The target was a carbohydrate binding domain-containing protein from Pseudomonas, possibly represented here by a single domain. The site lay mainly on β-strands, bordered by loops and a helical segment.

Target sequence: MDSLLINGDFGTGKLAPWTSASGEETWEIKPEGAGYYIQLTKAAELTQNTPEGSYKPTVLTFEARAGQTLKPGDFVMFSYSALVTTAEGAEGYGDLGAATETWQTMTLNIDRKPSPATTVTVQVHTASDPEKLNGQPGQVHFRNFRLV

Starting minibinder, 93 residues: SDEAIKIFQLMKKVYLAFLKEYGKKFIDLSEEEIKKEIKELIIKFAKEDGLEDLINDEVFEFMIDFLLSPILQYQKLMRKVVEELEEEEEEEN

A model of the two together, with the target as the first chain:
Amino acid sequence: MDSLLINGDFGTGKLAPWTSASGEETWEIKPEGAGYYIQLTKAAELTQNTPEGSYKPTVLTFEARAGQTLKPGDFVMFSYSALVTTAEGAEGYGDLGAATETWQTMTLNIDRKPSPATTVTVQVHTASDPEKLNGQPGQVHFRNFRLV
Amino acid sequence: SDEAIKIFQLMKKVYLAFLKEYGKKFIDLSEEEIKKEIKELIIKFAKEDGLEDLINDEVFEFMIDFLLSPILQYQKLMRKVVEELEEEEEEEN
């Protein structure tokens, strides 16, 4: 099943159609193995709106890891969300994640809506300064976003 | 690490409360009002979960700073959706 997100694997080597309100200095797309990932700094944002259409999204998945060596028990925090817009309004889904040094899959289940979605907006944000929570301000790597 | 996990779980409760329970209502709040609601929810949930002793001033400010940005961005997205739907209704009339 094809993903509703475009360039979710960052295979173009470019950010589009993702956008970053935090600015160009907060992200970088990097090759790794046969694929790519995006690196976000602290206090960074990444967003994609699907093209306007008729969709029945069920799940957002992606992989995340910290972009730096961590002390045992440390992590780097981020948030993620999907805003599902229909003809009647919008409903938000989301959670917080804690990145460790290994790739981990995040899964966000989208409860079935009766009406099809006209757009879905996916966002991630990284923590601004997490030193107080056993984490360091640092980088999070993301790859393989899929919305199905 | 045990304390950090508990604080992380508390932050998840606050974040989810904004996404689920505030819905359309929070789109009318100012940034200052949202920050105040974040603070009140942190205090409420910390008390309910017996975590008050873990939340010193530095932890409290971190929780607010982390949560504010994604909540404000989510509010902006919701406002845009509501405005677009209202514009479509006016054009159809």
């Amino acid at each position: 099943m094809d993903s509703l997100l475009i360039n979710g694997d960052f295979g173009t080597g470019k950010l589009a159609p993702w956008t970053s309100a935090s600015g160009e200095e907060t992200w970088e797309i990097k090759p790794e193995g046969a694929g790519y990932y995006i690196q976000l700094t602290k206090a960074a944002e990444l967003t994609q709106n699907t093209p306007e259409g008729s969709y029945k999204p069920t799940v957002l998945t992606f992989e995340a890891r910290a972009g730096q060596t961590l002390k045992p028990g440390d992590f780097v925090m981020f948030s993620y969300s999907a805003l599902v817009t229909t003809a009647e309004g919008a409903e938000g889904y989301g959670d917080l994640g804690a990145a460790t040094e290994t790739w981990q899959t995040m899964t966000l289940n989208i409860d079935r809506k009766p009406s099809p979605a006209t757009t879905v907006t996916v966002q991630v944000h990284t923590a601004s300064d997490p030193e107080k929570l056993n984490g360091q301000p640092g980088q999070v790597h993301f790859r393989n976003f899929r919305l199905v | 690490s045990d304390e950090a996990i508990k604080i992380f779980q508390l932050m998840k409760k606050v974040y989810l409360a904004f996404l689920k329970e505030y819905g359309k209502k929070f789109i009318d709040l100012s940034e200052e009002e949202i920050k105040k609601e974040i603070k009140e929810l942190i205090i409420k949930f910390a008390k309910e979960d017996g975590l008050e002793d873990l939340i010193n001033d530095e932890v409290f400010e971190f929780m607010i700073d982390f949560l504010l940005s994604p909540i404000l961005q989510y509010q902006k997205l919701m406002r845009k959706v509501v405005e677009e739907l209202e514009e479509e209704e006016e054009e159809e009339n």

All structures and outcomes were computed, and no affinity was measured. The helical binder met the target through helices 1 and 4. Each design was made from, and compared with, the current lead, initially the starting binder.

Ser1→Tyr, Lys12→Ser and Gln73→Phe together were predicted to be strongly deleterious. In helix 1, Ser12 kept a hydrogen bond to target Asp95 but gave up lysine's salt bridge and its contact with target Leu96, a plausible cost. Phe73 lay against target His125 and Glu45, while Tyr1 found no stable partner.

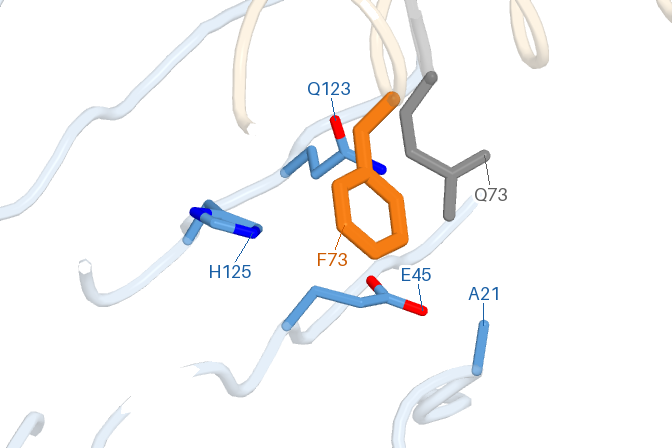
Gln73→Phe near target Glu45, Gln123 and His125, with the old side chain gray, the new one orange and target residues blue. Here and below, any dashes link polar atoms that lie close in one sampled model; the description keeps to bonds found in a majority of the models.

A design with Ile7→Leu, Phe62→Tyr and Leu77→Tyr was expected to reduce affinity. In helix 4, Tyr62 exchanged target Met77 and Pro130 for Lys132, and Tyr77 exchanged target Leu83 for Thr47. Losing these nonpolar partners may have mattered. Neither residue at position 7 made steady contact.

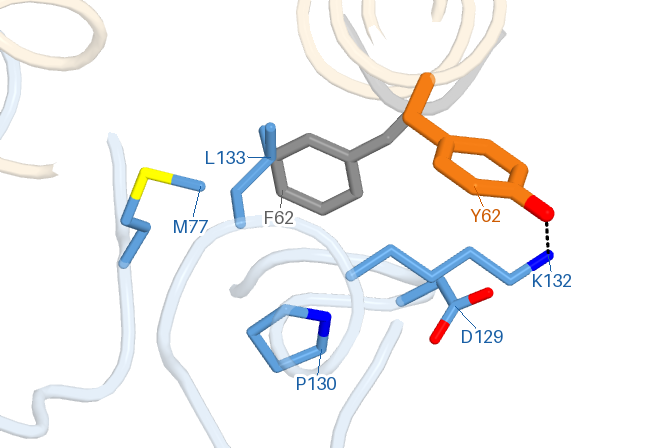
Phe62→Tyr beside target Met77, Pro130, Lys132 and Leu133.

Tyr15→Asp alone was predicted to be deleterious. The tyrosine had covered target Ser79, Gly94, Asp95 and Leu96, whereas aspartate reached only Leu96. The substitution probably sacrificed broad aromatic packing, and it also put a negative charge near target Asp95.

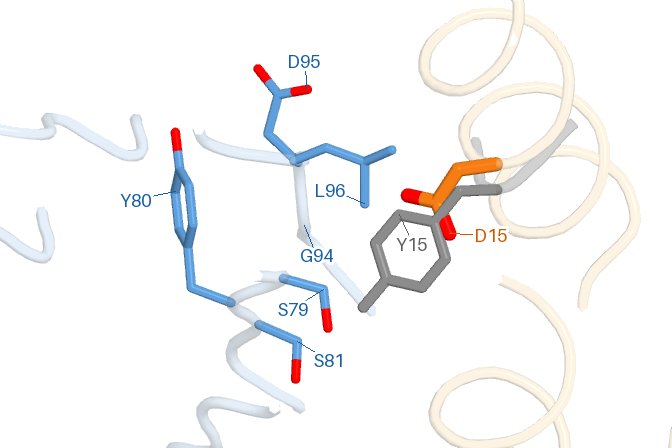
Tyr15→Asp with target Ser79, Gly94, Asp95 and Leu96.

Combining Lys12→Tyr, Tyr15→Arg and Glu58→Asn was expected to reduce affinity sharply. The complex could not be modelled reliably, so the new contacts were unknown. Both the lysine that paired with target Asp95 and the neighboring aromatic ring had been removed, while Glu58 had only grazed target Lys132.

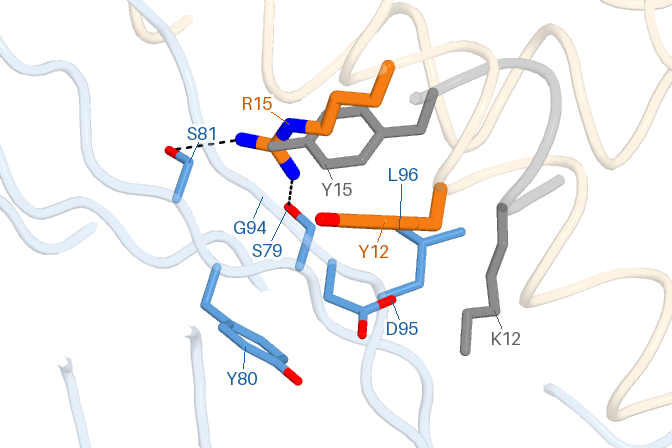
Tyr15→Arg and Lys12→Tyr near target Ser79, Gly94, Asp95 and Leu96.

For Ser1→Glu, Lys12→Tyr and Glu58→Gln, the prediction was strongly deleterious, again without a trustworthy placement. Binder Tyr15 was intact this time, and positions 1 and 58 had been peripheral, so suspicion fell on the loss of positive charge opposite target Asp95.

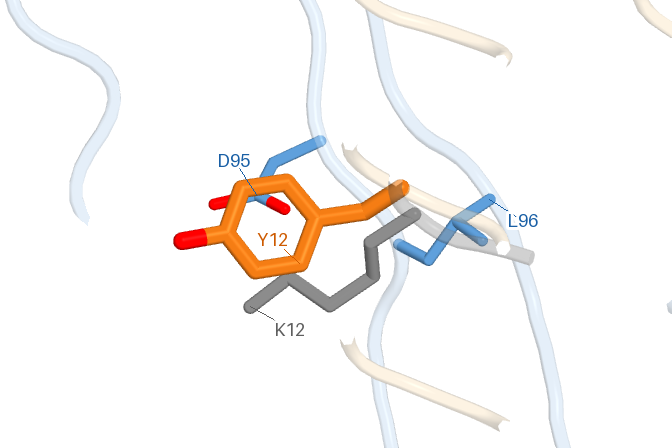
Lys12→Tyr beside target Asp95 and Leu96.

Phe8→Tyr, Pro70→Lys and Leu77→Val were expected to reduce affinity greatly. Tyr8 kept phenylalanine's partners and added a hydrogen bond to the backbone of target Leu96, and Lys70 still met target Ser79 and His125. The shorter Val77 scarcely reached target Leu83, Thr121 and Gln123. Weaker packing there or the burial of new polar groups could have been responsible.

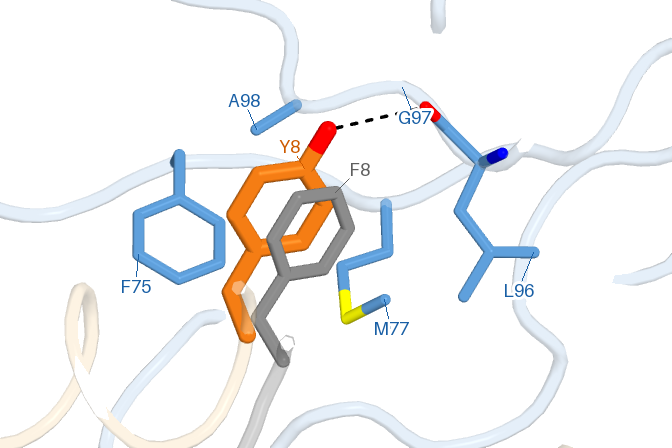
Phe8→Tyr among target Phe75, Met77, Leu96, Gly97 and Ala98.

The substitutions Glu58→Val, Pro70→Leu and Leu77→Met were predicted to be deleterious. Val58 gained contact with target Lys132 and Leu70 kept proline's partners, but Met77 retained only target Leu83. Binder Tyr15, Phe66 and Tyr74 also lost contacts, suggesting a poorer fit across both helices.

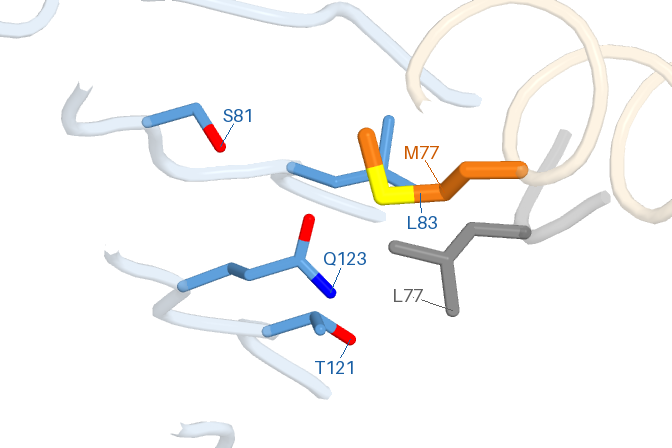
Leu77→Met with target Leu83, Thr121 and Gln123.

Reduced affinity was expected for Met11→Ile, Glu58→Trp and Met78→Trp. Ile11 added target Leu96 to its contact with Met77, Trp58 reached target Lys132 and Leu133, and Trp78 stayed against target Leu83 and Ala90. Apart from binder Pro70 leaving target Ser79, the contacts offered little explanation.

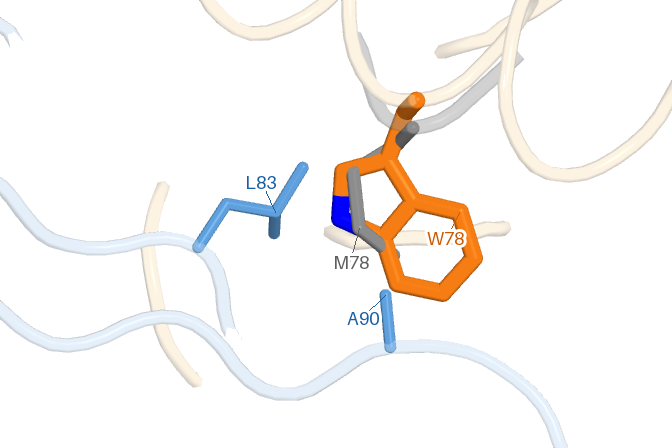
Met78→Trp against target Leu83 and Ala90.

Lys12→Arg alone was expected to enhance affinity, and this design became the current lead. Like lysine, arginine formed a salt bridge with target Asp95 and rested against Leu96. The unchanged contacts did not explain the gain, although a flat guanidinium group can engage both oxygens of a carboxylate.

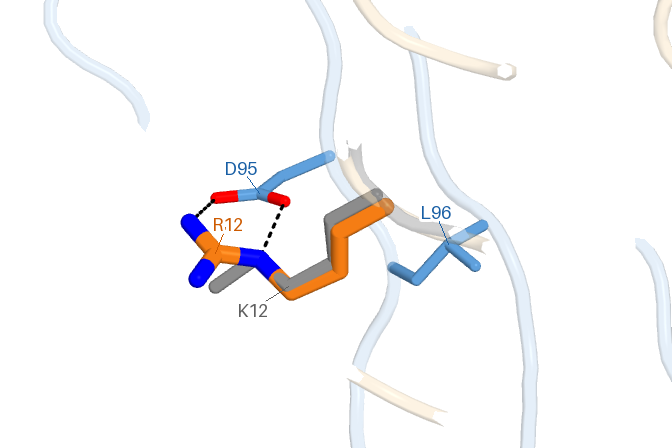
Lys12→Arg opposite target Asp95 and Leu96.

Ile5→Met, Leu77→Asp and Glu88→Lys were predicted to be beneficial and joined Arg12 in the current lead. Met5 settled against target Phe75, which isoleucine had only brushed. Asp77 kept target Leu83 but lost Thr121. Lys88 made no stable contact, though it may have relieved the repulsion from target Glu52 suggested by the starting model. Their separate contributions were unresolved.

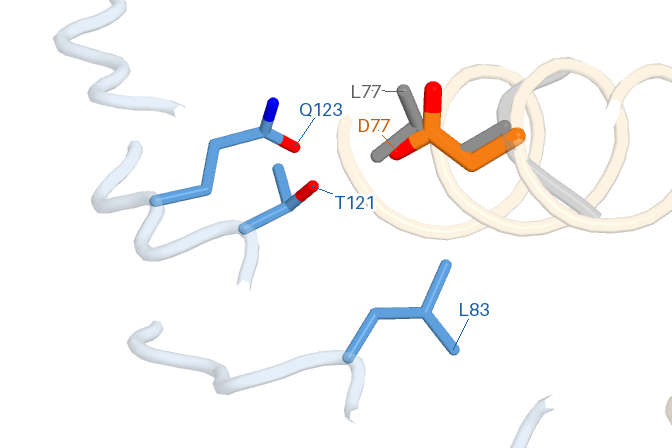
Leu77→Asp near target Leu83, Thr121 and Gln123.

A large reduction in affinity was expected from Tyr15→Leu, Asn56→Met and Pro70→Val. Leu15 no longer reached target Gly94, loop residue 56 lost target Lys132, and Val70 touched target Ser79 instead of His125. Leucine may have been too small to replace the ring, though the other substitutions could have contributed.

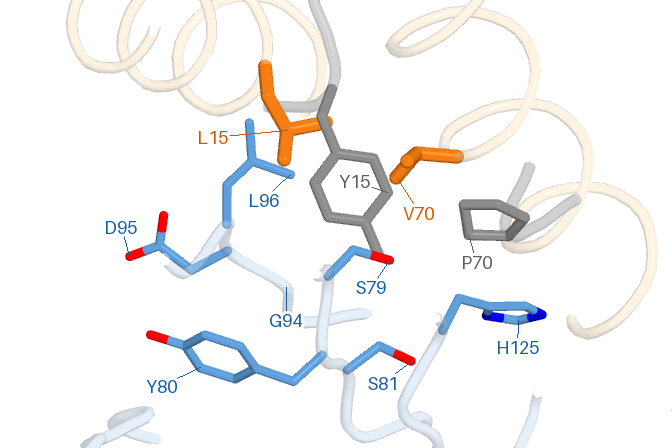
Tyr15→Leu and Pro70→Val with target Ser79, Gly94, Asp95, Leu96 and His125.

Ser69→Glu alone was predicted to be neutral and was not retained. In helix 4, both side chains only skimmed target His125, so the new carboxylate apparently lacked a useful partner.

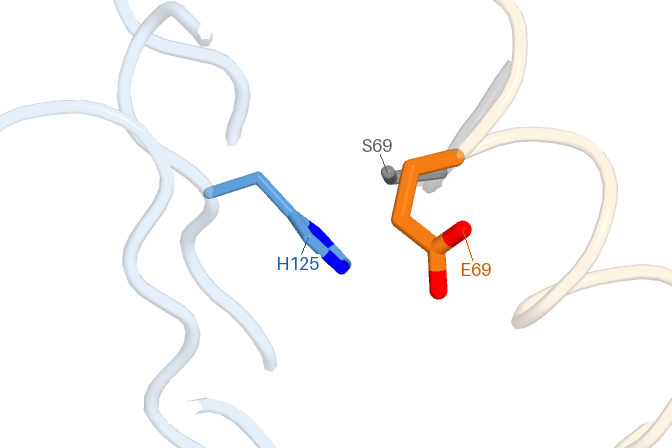
Ser69→Glu beside target His125.

Ser1→Val, Phe8→Gln and Arg12→Val were predicted to be highly deleterious, and the binding mode was uncertain. In the current lead, Ser1 made a backbone hydrogen bond with target Gly73, Phe8 lay among target Phe75, Met77 and Leu96, and Arg12 paired with target Asp95. Removing both the ring and the charge probably undermined helix 1's hold.

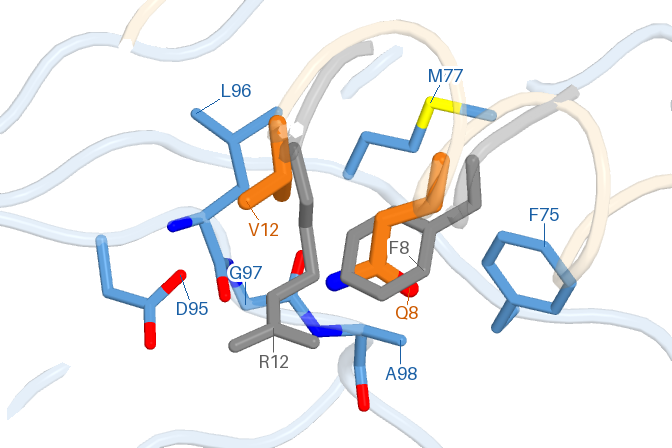
Phe8→Gln and Arg12→Val, laid onto the earlier design's pose, with target Phe75, Met77, Asp95 and Leu96.

With Phe8→Met, Asn56→Asp and Pro70→Ser, affinity was expected to be much reduced. Met8 kept phenylalanine's partners, and Ser70 formed hydrogen bonds to target Ser79 and His125. However, residue 56 lost target Lys132, and binder Val59 and Phe62 left target Leu133 and Met77, respectively. These losses may have outweighed the new bonds.

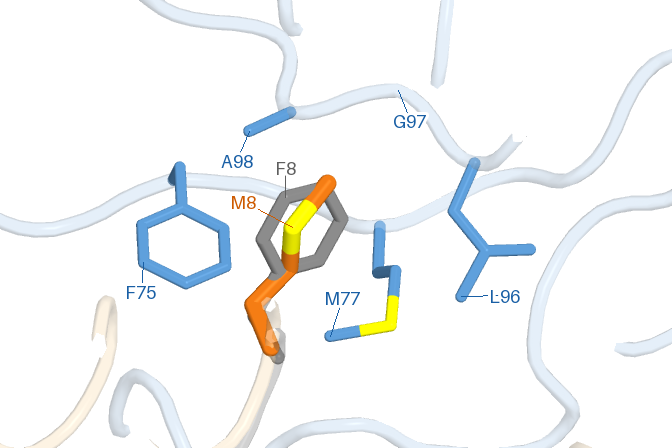
Phe8→Met among target Phe75, Met77, Leu96, Gly97 and Ala98.

Ser69→Glu, Pro70→Gln and Gln73→Asn were expected to enhance affinity, and all were carried into the current lead. Glu69 now hydrogen-bonded to the side chain and backbone of target Ser128. Gln70 traded proline's contact with target His125 for a hydrogen bond to Ser79, while Asn73 moved from target Gln123 to bond with His125. Binder Asp65 also gained a salt bridge with target Lys132. Since Glu69 alone had been neutral, the gain probably depended on one or both accompanying substitutions, which suited this polar surface.

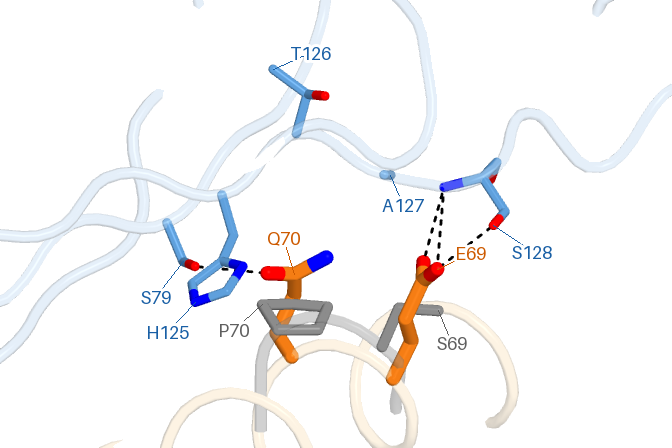
Pro70→Gln and Ser69→Glu, with the old binder laid onto the new pose, near target Ser79, His125, Ala127 and Ser128.

The prediction for Leu19→Ile, Asn73→Phe and Tyr74→Phe was neutral, leaving the current lead unchanged. Ile19 shifted from target Gly94 to Tyr93, Phe73 touched target His125 without the hydrogen bond, and Phe74 kept target Ser81, Leu83 and Gly92. New packing by binder Met78 may have offset the lost polar interactions, including that of binder Asp65.

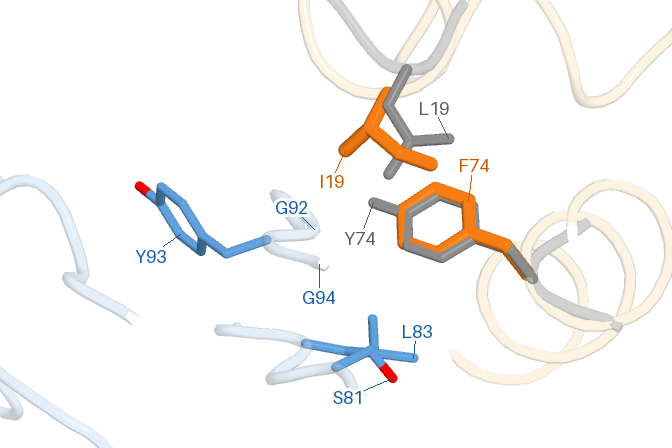
Tyr74→Phe and Leu19→Ile with target Ser81, Leu83, Gly92, Tyr93 and Gly94.

Tyr15→Gln, Phe66→Glu and Gln70→Glu were predicted to be strongly deleterious. The binder shifted, with Gln15 losing target Asp95 and Glu66 losing target Leu96, although Glu70 kept the hydrogen bond to target Ser79. Replacing aromatic rings with polar groups, including a carboxylate against target Met77, was a likely cause.

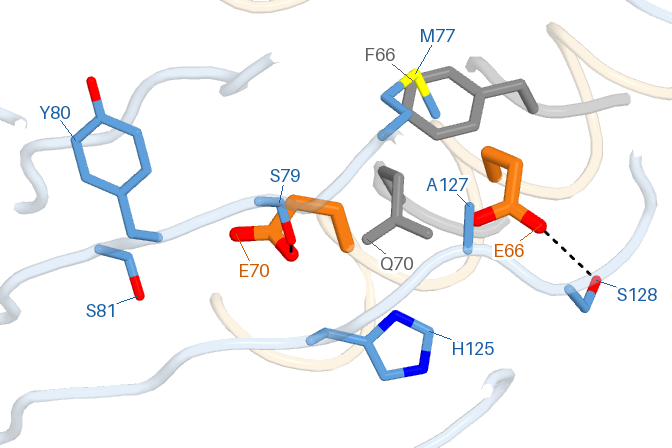
Phe66→Glu and Gln70→Glu near target Met77, Ser79, His125 and Ala127.

The best design overall carried Ile5→Met, Lys12→Arg, Ser69→Glu, Pro70→Gln, Gln73→Asn, Leu77→Asp and Glu88→Lys. Its interface was modelled with confidence, and it was expected to enhance affinity greatly over the starting binder. In this model, Asp77 hydrogen-bonded to target Gln123 and His125, and Lys88 formed a salt bridge with target Glu52.

Final sequence: SDEAMKIFQLMRKVYLAFLKEYGKKFIDLSEEEIKKEIKELIIKFAKEDGLEDLINDEVFEFMIDFLLEQILNYQKDMRKVVEELEEKEEEEN

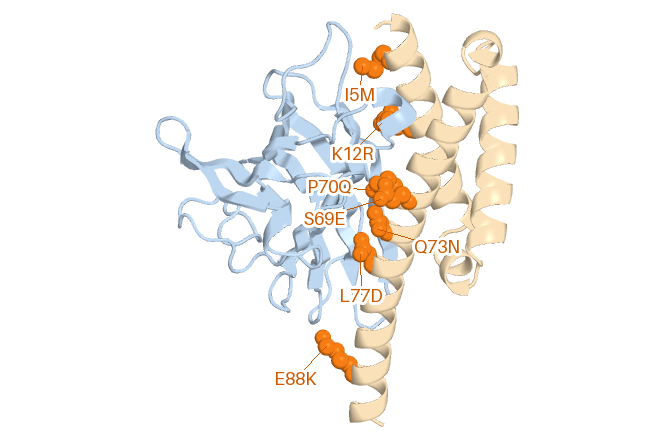
The whole final complex, with the target pale blue, the binder pale orange and side chains that differ from the start as orange spheres.

The predictions favored a binder that covered the nonpolar patch around target Phe75, Met77 and Leu96 with Phe8, Tyr15, Phe62 and Phe66, supported by Met5 and Met11. Single substitutions gave the clearest evidence, favoring arginine over lysine at position 12, opposite target Asp95, and tyrosine over aspartate at 15. Along helix 4, the preferred combination was polar: Glu69, Gln70, Asn73 and Asp77 facing target Ser128, Ser79, His125 and Gln123, although a design with Phe73 fared about as well. Either tyrosine or phenylalanine at 74 fitted against target Leu83, and lysine at 88 complemented target Glu52. The predictions argued against removing the positive charge at 12 or replacing Phe8, Tyr15, Phe62 or Phe66, though most of that evidence came from combined substitutions. Extra hydrophobic bulk or additional hydrogen bonds did not by themselves ensure a predicted gain.